Scientist: The target is tRNA adenosine deaminase, or possibly one domain of it, and the binder is a 94-residue minibinder.

Target sequence: MAYFTEILAEGADGYRPLDLDMRDAATLDDLIEMMRSAGEDGEAIAVIEHEDEWFALVRLLADDEVRVFISDIAAAEESPYADIFADYLDSGPSTLDDSEHFDAGPERDGDDDDAEDEAEVGMFEPEADAVWGGDAGIYADRDVTADELLEQVSRYQSDPARVVAHIGEKAGFADALGSAG

Starting binder sequence: SEEELIRAYIRYALYKIRRFIAYASEVVKRPPELSEEEKARYFRLLQRSIDQAYRIYMILKRREAKGRPFEEFDPEEVKELIEEMKRLMEILLQ

Structure prediction before any mutation:
């Protein structure tokens, strides 16, 4: 399968899958409205994986706050999901101040560093890290810190399922992943 | 715990593999409809899924050897998934 998607809603007894088709959503707002309309009073999460190369999460909190994380924005831009993630793939949106903005201030000048970093980078870097987007603190309230999420993404670049299952176990939706079986 | 994380991973990965096998089985029923590009894509996806299933199989066998098997997972069922994906690859190459 070229992509894998799972949309889960939190109910009184935990998360359960929703019978929704992401292809019915043209934009992020469409997806959120589908999740809100089909869900319950709790949270919802849409899990998107593409060809086992990258993943994205769209979290709808109970107070209608939306948090999005994309493990590889270049891959997402080239994917069928580009329209859903449009606000996270260009420099215009109000929420995109989080990706490169995290390193505020010194990051650009710190790169002159450089020679020693080059020596270390050559040792055990299997491939260059992808550029993530959105909110790395998407589940910080569920004990998945931004640093932990990004470390997992970097460590398991070739196995997004490992990261999704990790997040899901801590966030409480892991058992619902695949519950249709 | 680390055991619970590995268990959650295996459960989710095997679910995805089973969904993929079901989907791929439908695709190969219509072989003349696939372009060479699509055939190459499905071959690549099947190979990656086989590699993932094999790694899961090895995790399960290692735990079995240590006397700490995951009761909900049968390594022989994972092996059967690998064989089914190999059969789909053979059909795809016809």
């Amino acid at each position: 399968m070229a992509y894998f998607t799972e949309i889960l809603a939190e109910g009184a007894d935990g998360y359960r899958p929703l019978d929704l088709d992401m292809r019915d959503a043209a934009t992020l707002d469409d997806l959120i409205e589908m999740m809100r309309s089909a869900g319950e009073d709790g949270e919802a999460i849409a899990v998107i994986e593409h060809e086992d190369e990258w993943f994205a999460l769209v979290r709808l909190l109970a107070d209608d706050e939306v948090r999005v994380f994309i493990s590889d924005i270049a891959a997402a831009e080239e994917s069928p999901y580009a329209d859903i993630f449009a606000d996270y793939l260009d420099s215009g949106p109000s929420t995109l101040d989080d990706s490169e903005h995290f390193d505020a201030g010194p990051e650009r000048d710190g790169d002159d560093d450089d020679a020693e970093d080059e020596a270390e980078v050559g040792m055990f870097e299997p491939e260059a890290d992808a550029v993530w987007g959105g909110d790395a603190g998407i589940y910080a309230d569920r004990d998945v810190t931004a640093d932990e999420l990004l470390e997992q993404v970097s460590r398991y670049q070739s196995d997004p399922a490992r990261v999704v299952a990790h997040i899901g176990e801590k966030a409480g939706f892991a058992d619902a992943l695949g519950s249709a079986g | 715990s680390e055991e619970e994380l590995i268990r959650a991973y295996i459960r989710y990965a095997l679910y995805k593999i089973r969904r993929f096998i079901a989907y791929a089985s439908e695709v190969v029923k219509r072989p003349p409809e696939l372009s060479e590009e699509e055939k190459a894509r499905y071959f690549r996806l099947l190979q990656r899924s086989i590699d993932q299933a094999y790694r899961i199989y090895m995790i399960l066998k290692r735990r079995e050897a240590k006397g700490r098997p995951f009761e909900e997972f049968d390594p022989e069922e994972v092996k059967e998934l690998i064989e089914e994906m190999k059969r789909l690859m053979e059909i795809l190459l016809q």

What does the site look like?

Colleague: It spans strands, loops and helices of the target. Acidic residues, including Glu6, Glu49, Glu51, Asp52 and Asp159, lie alongside nonpolar ones such as Phe4, Val164 and Leu177. The binder faces them with its first and second helices. All structures and effects on binding here are computed, and none has been tested experimentally. Each mutant is compared with the reference, the best design so far.

Scientist: What does Gln52Leu do to the starting binder?

Colleague: It is predicted to weaken binding greatly. Gln52, on the second helix, hydrogen-bonds to the target's Asp159, which leucine cannot do. That bond may matter, although the mutant cannot be placed reliably on the target, so its contacts are unknown.

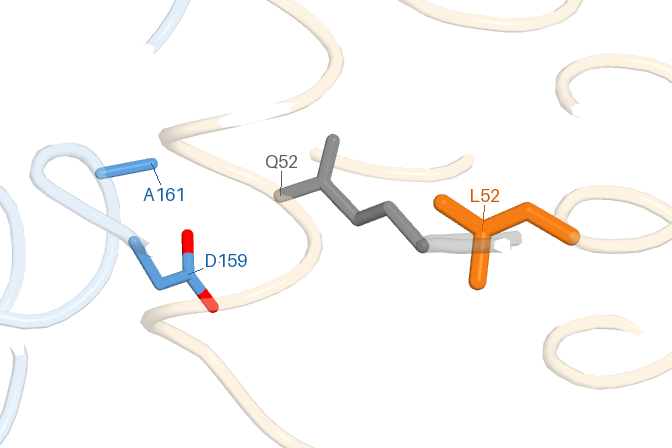
Gln52Leu overlaid on the reference pose, with the old side chain gray, the new one orange and target residues Asp159 and Ala161 blue. These views use one predicted model apiece and draw its polar contacts as dashes; the text follows the consensus of the predictions, so the two can differ.

Scientist: And Tyr9Gln, on the first helix?

Colleague: Predicted binding is sharply reduced. Tyr9 hydrogen-bonds to the target's Asp159 and rests against it, Ala161 and Arg162. With glutamine, the binder's position becomes uncertain. Glutamine can form hydrogen bonds, but probably cannot replace the ring's reach and broad surface.

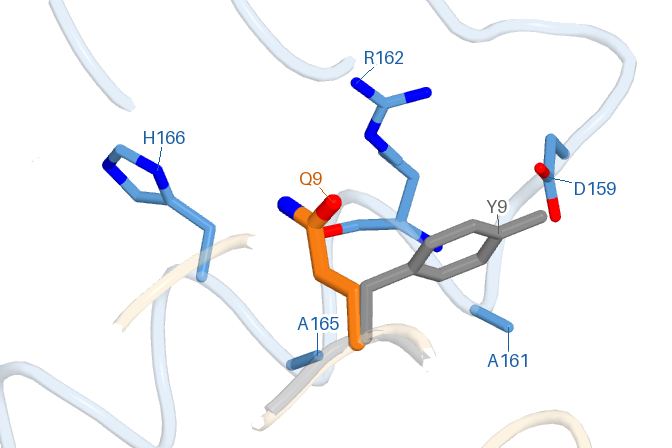
Tyr9Gln overlaid on the reference pose, near target residues Asp159, Ala161 and Arg162.

Scientist: What about Arg19Asp?

Colleague: The modelled interaction gets weaker. Arg19, on the first helix, lies against the target's Phe4, hydrogen-bonds to the Thr5 backbone and forms a salt bridge with Glu6. Aspartate makes no lasting contact, plausibly because it is short and shares the charge of Glu6.

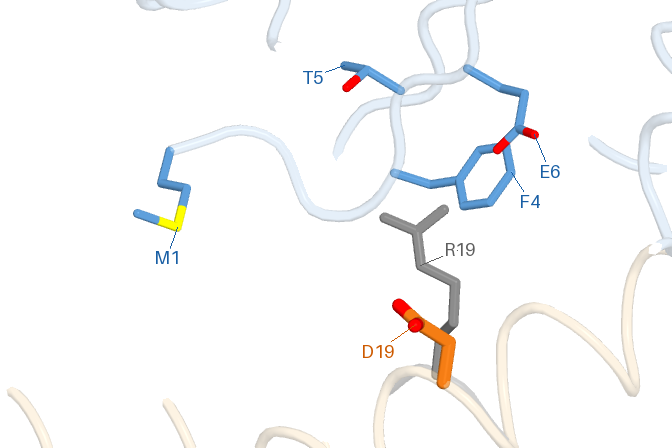
Arg19Asp with target residues Phe4, Thr5 and Glu6.

Scientist: How does Ile59Glu fare?

Colleague: It is predicted to strengthen binding, and this mutant becomes the reference. Position 59 is on the second helix, and neither side chain there keeps in contact with the target. Elsewhere, the binder's Arg48 loses its hydrogen bond to the backbone of the target's Asp52. The contacts don't explain the gain.

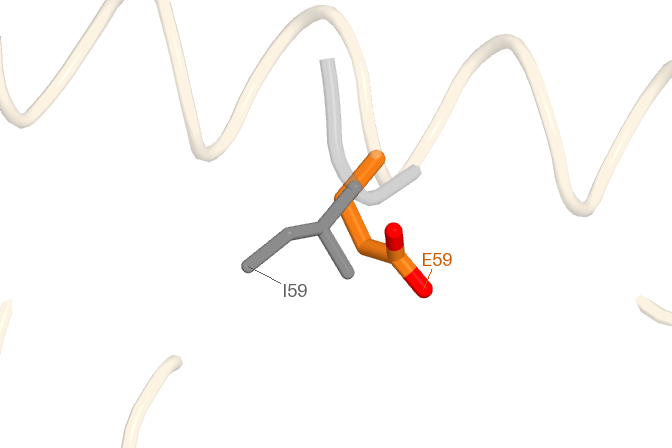
Ile59Glu, with no target residue close enough to draw.

Scientist: With Glu59 carried forward, what does Ser49Lys do?

Colleague: It scores far below the reference. Neither residue at this second-helix position has a steady partner on the target, yet the binder shifts. Its Tyr15 and Arg19 lose hydrogen bonds to the target's Glu6 and Thr5, and its Lys16 loses a salt bridge to the target's Asp52. The longer, charged side chain seems to act indirectly.

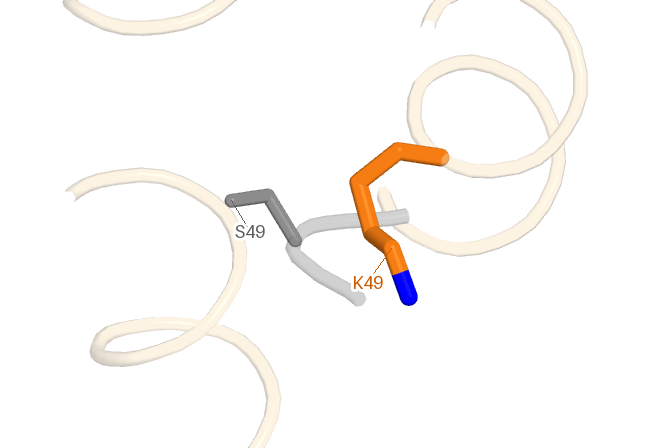
Ser49Lys, with the reference binder overlaid on the new pose and no target residue nearby.

Scientist: What happens with Tyr12Arg?

Colleague: By the model, this mutant is much less likely to bind. Tyr12, on the first helix, nestles among the target's Phe4, Glu49, Ala161, Val164 and Leu177, and hydrogen-bonds to Glu49. No dependable arrangement emerges with arginine. It could in principle pair with Glu49, but these largely nonpolar surroundings probably suit an aromatic ring better than a charge.

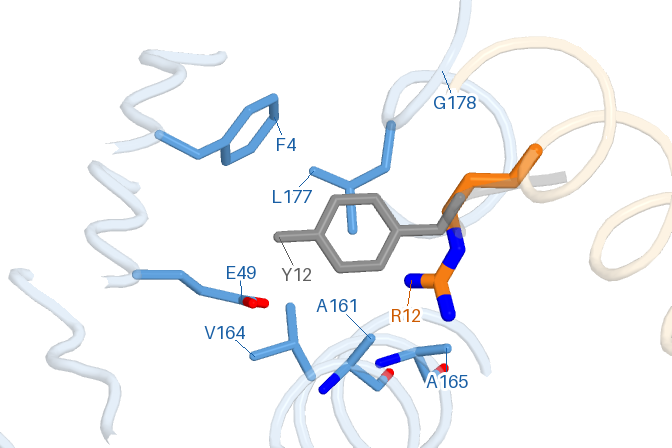
Tyr12Arg overlaid on the reference pose, among target residues Phe4, Glu49, Ala161, Val164 and Leu177.

Scientist: And Leu5Lys?

Colleague: Predicted binding falls steeply. Leu5, early in the first helix, leans on the target's His166 and Glu169. Although lysine is opposite in charge to Glu169, the mutant has no reliable placement. This suggests that nonpolar packing counts for more here than charge pairing.

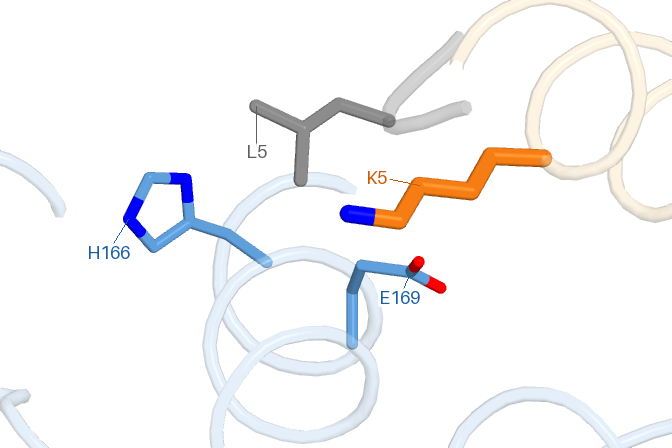
Leu5Lys overlaid on the reference pose, beside target residues His166 and Glu169.

Scientist: What about Asp74Ser, in a binder loop?

Colleague: The modelled interaction gets much weaker. Neither residue engages the target consistently, but the binder's Tyr15 loses its hydrogen bond to the target's Glu6, and its Arg19 loses its bonds to the target's Thr5 and Glu6. How the loop mutation brings this about is unclear.

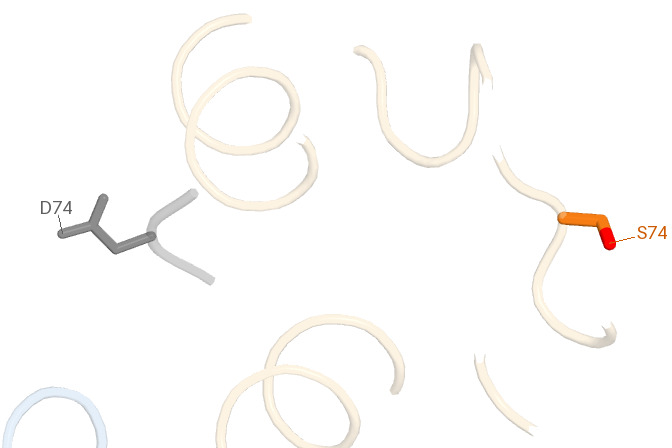
Asp74Ser, with the reference binder overlaid on the new pose and no target residue within drawing range.

Scientist: How does Tyr23Ser compare?

Colleague: It is predicted to weaken binding substantially. In the reference, Tyr23 of the first helix lies against the target's Met1 and hydrogen-bonds to its backbone. Serine gives up those contacts, and the binder moves. Its Arg11 and Arg19 gain salt bridges to the target's Glu169 and Glu49, but its Leu5 leaves Glu169 and its Tyr9 loses the hydrogen bond to the target's Asp159. The large ring may help keep the helix aligned.

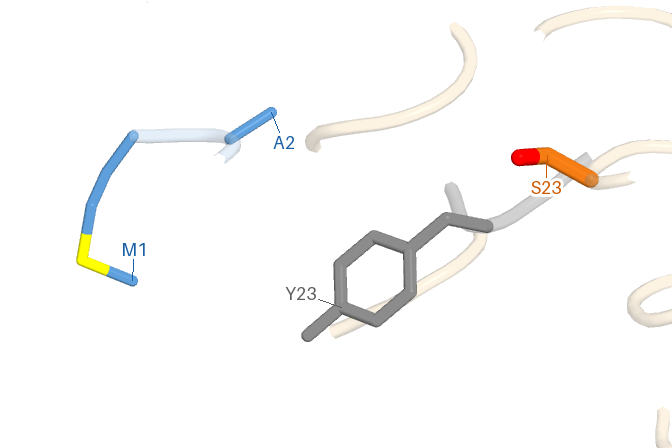
Tyr23Ser with target residues Met1 and Ala2.

Scientist: What does Glu4Gln do?

Colleague: Predicted binding is essentially unchanged, so the reference stays. Glu4, on the first helix, sits near the target's Glu169, another negative charge. Glutamine is neutral and only grazes Glu169, so any repulsion there appears to cost little.

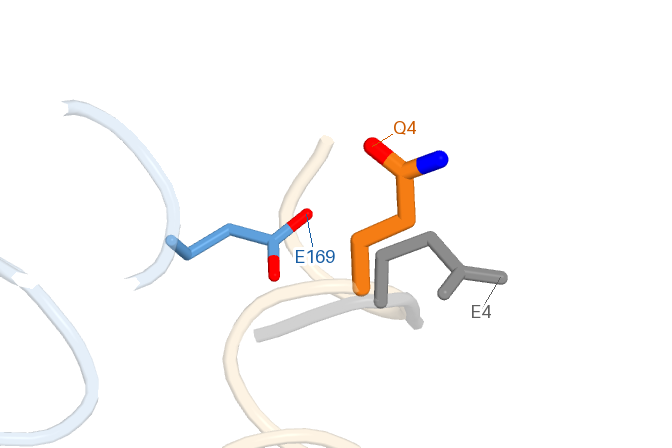
Glu4Gln beside target residue Glu169.

Scientist: And Arg19Glu?

Colleague: This one scores far below the reference. Glutamate still reaches the target's Phe4, but lacks arginine's bonds to Thr5 and Glu6. The binder's Arg48 also loses its hydrogen bond to the backbone of the target's Glu51. Together with Arg19Asp, this suggests that an acid of either length is a poor neighbour for Glu6.

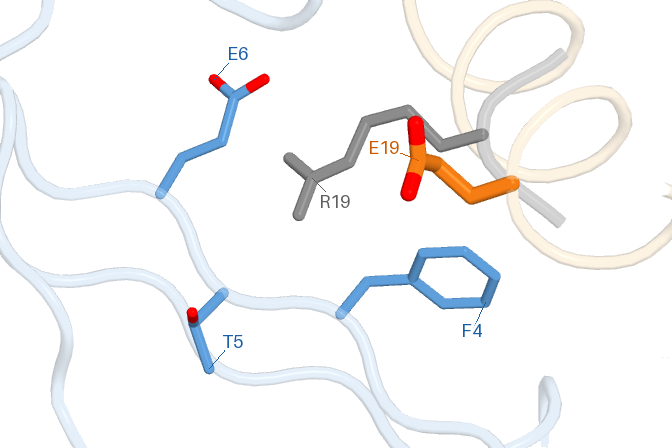
Arg19Glu with target residues Phe4, Thr5 and Glu6.

Scientist: What comes of Leu45Asp?

Colleague: Predicted binding is greatly reduced. Leu45, on the second helix, rests against the target's Glu51, and aspartate puts a like charge beside it. The binder's Arg41 and Lys16 lose salt bridges to the target's Glu51 and Asp52, and its Arg19 loses the hydrogen bond to the target's Thr5. Repulsion from this acidic loop is a likely cause.

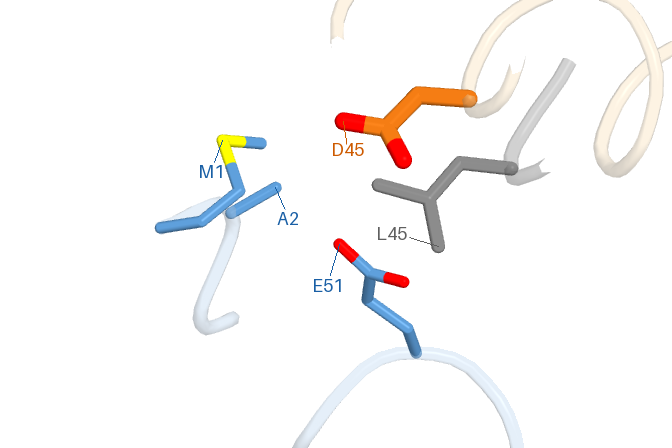
Leu45Asp with target residues Met1, Ala2 and Glu51.

Scientist: How about Leu5Ile?

Colleague: The modelled interaction gets stronger, making this mutant the new reference. Isoleucine touches the target's His166 and Glu169, as leucine does. The binder's Glu4 now settles against Glu169, while its Arg19 loses the hydrogen bond to the target's Thr5. Branching nearer the backbone may fit this surface better, though the contacts alone don't establish that.

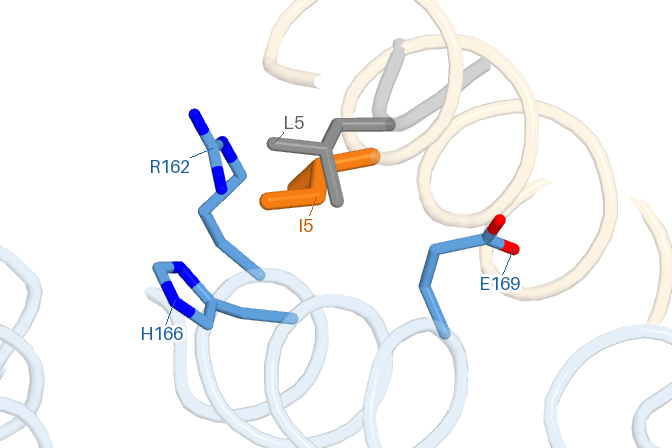
Leu5Ile with target residues Arg162, His166 and Glu169.

Scientist: From that reference, what does Ile5Glu do?

Colleague: It makes the design less likely to bind, by the model. Glutamate keeps contact with the target's His166 and Glu169 and even hydrogen-bonds to His166. However, the binder's Glu4 moves from the target's Glu169 toward Asp175, and its Arg19 loses the salt bridge to the target's Glu6. With both lysine and glutamate disfavored, position 5 appears to prefer a nonpolar side chain.

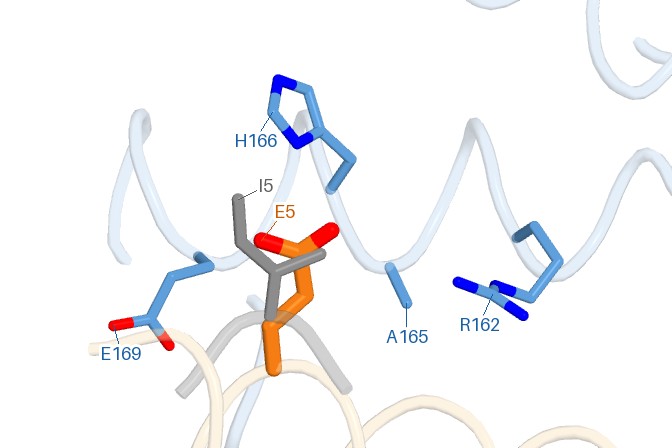
Ile5Glu with target residues Arg162, Ala165, His166 and Glu169.

Scientist: And Glu4Ala?

Colleague: It scores about level with the reference and is not kept. Alanine still touches the target's Glu169, without the like charge. As with glutamine, removing that charge makes no clear difference.

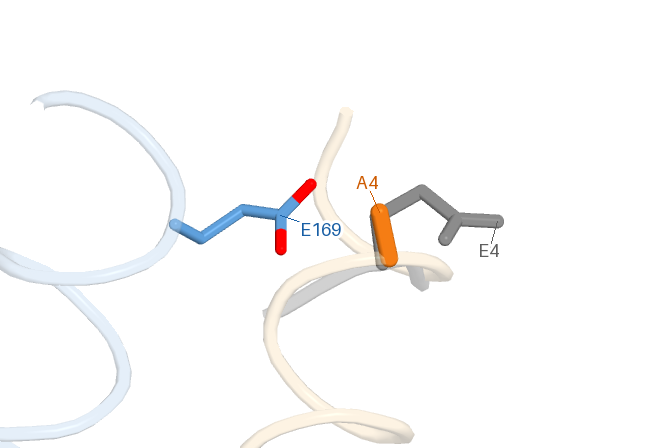
Glu4Ala beside target residue Glu169.

Scientist: Which design is best overall?

Colleague: Leu5Ile/Ile59Glu. Its predicted binding is much improved over the start, and its interface is modelled with confidence.

Final binder sequence: SEEEIIRAYIRYALYKIRRFIAYASEVVKRPPELSEEEKARYFRLLQRSIDQAYRIYMELKRREAKGRPFEEFDPEEVKELIEEMKRLMEILLQ

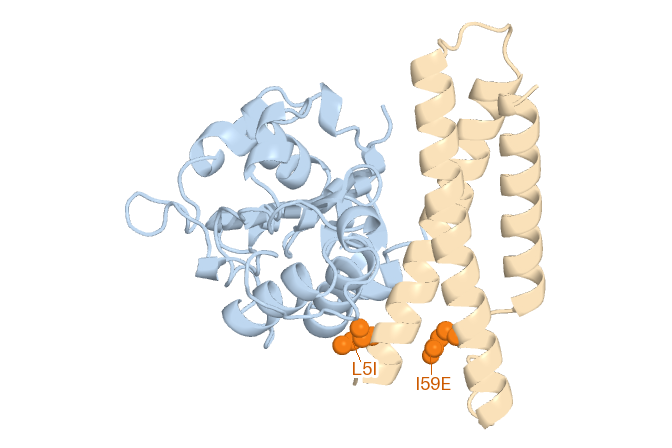
The final complex, with the target pale blue, the binder pale orange and the Leu5Ile/Ile59Glu side chains as orange spheres.

Scientist: So what does this target want from a binder?

Colleague: On the binder's first helix, the predictions favor a branched nonpolar residue at position 5, with isoleucine ahead of leucine. They favor tyrosines at 9 and 12, combining packing with hydrogen bonds to the target's Asp159 and Glu49, and arginine at 19, facing the target's Glu6. Tyrosine is preferred to serine at 23, although it has no steady contact in the final complex. On the second helix, they favor leucine at 45, hydrogen-bonding glutamine at 52 and, for unclear reasons, glutamate at 59.

The binder's Arg11, Lys16, Arg41 and Arg48 also pair with target acids, and its Tyr15 lies against the target's Phe4, but no mutant tests these directly. Position 4 tolerates glutamine or alanine. The predictions argue against acids at 19 or 45, a charge at 5, and giving up the rings at 9 or 12. They also disfavor Ser49Lys and Asp74Ser, so a position without target contacts is not necessarily free to change.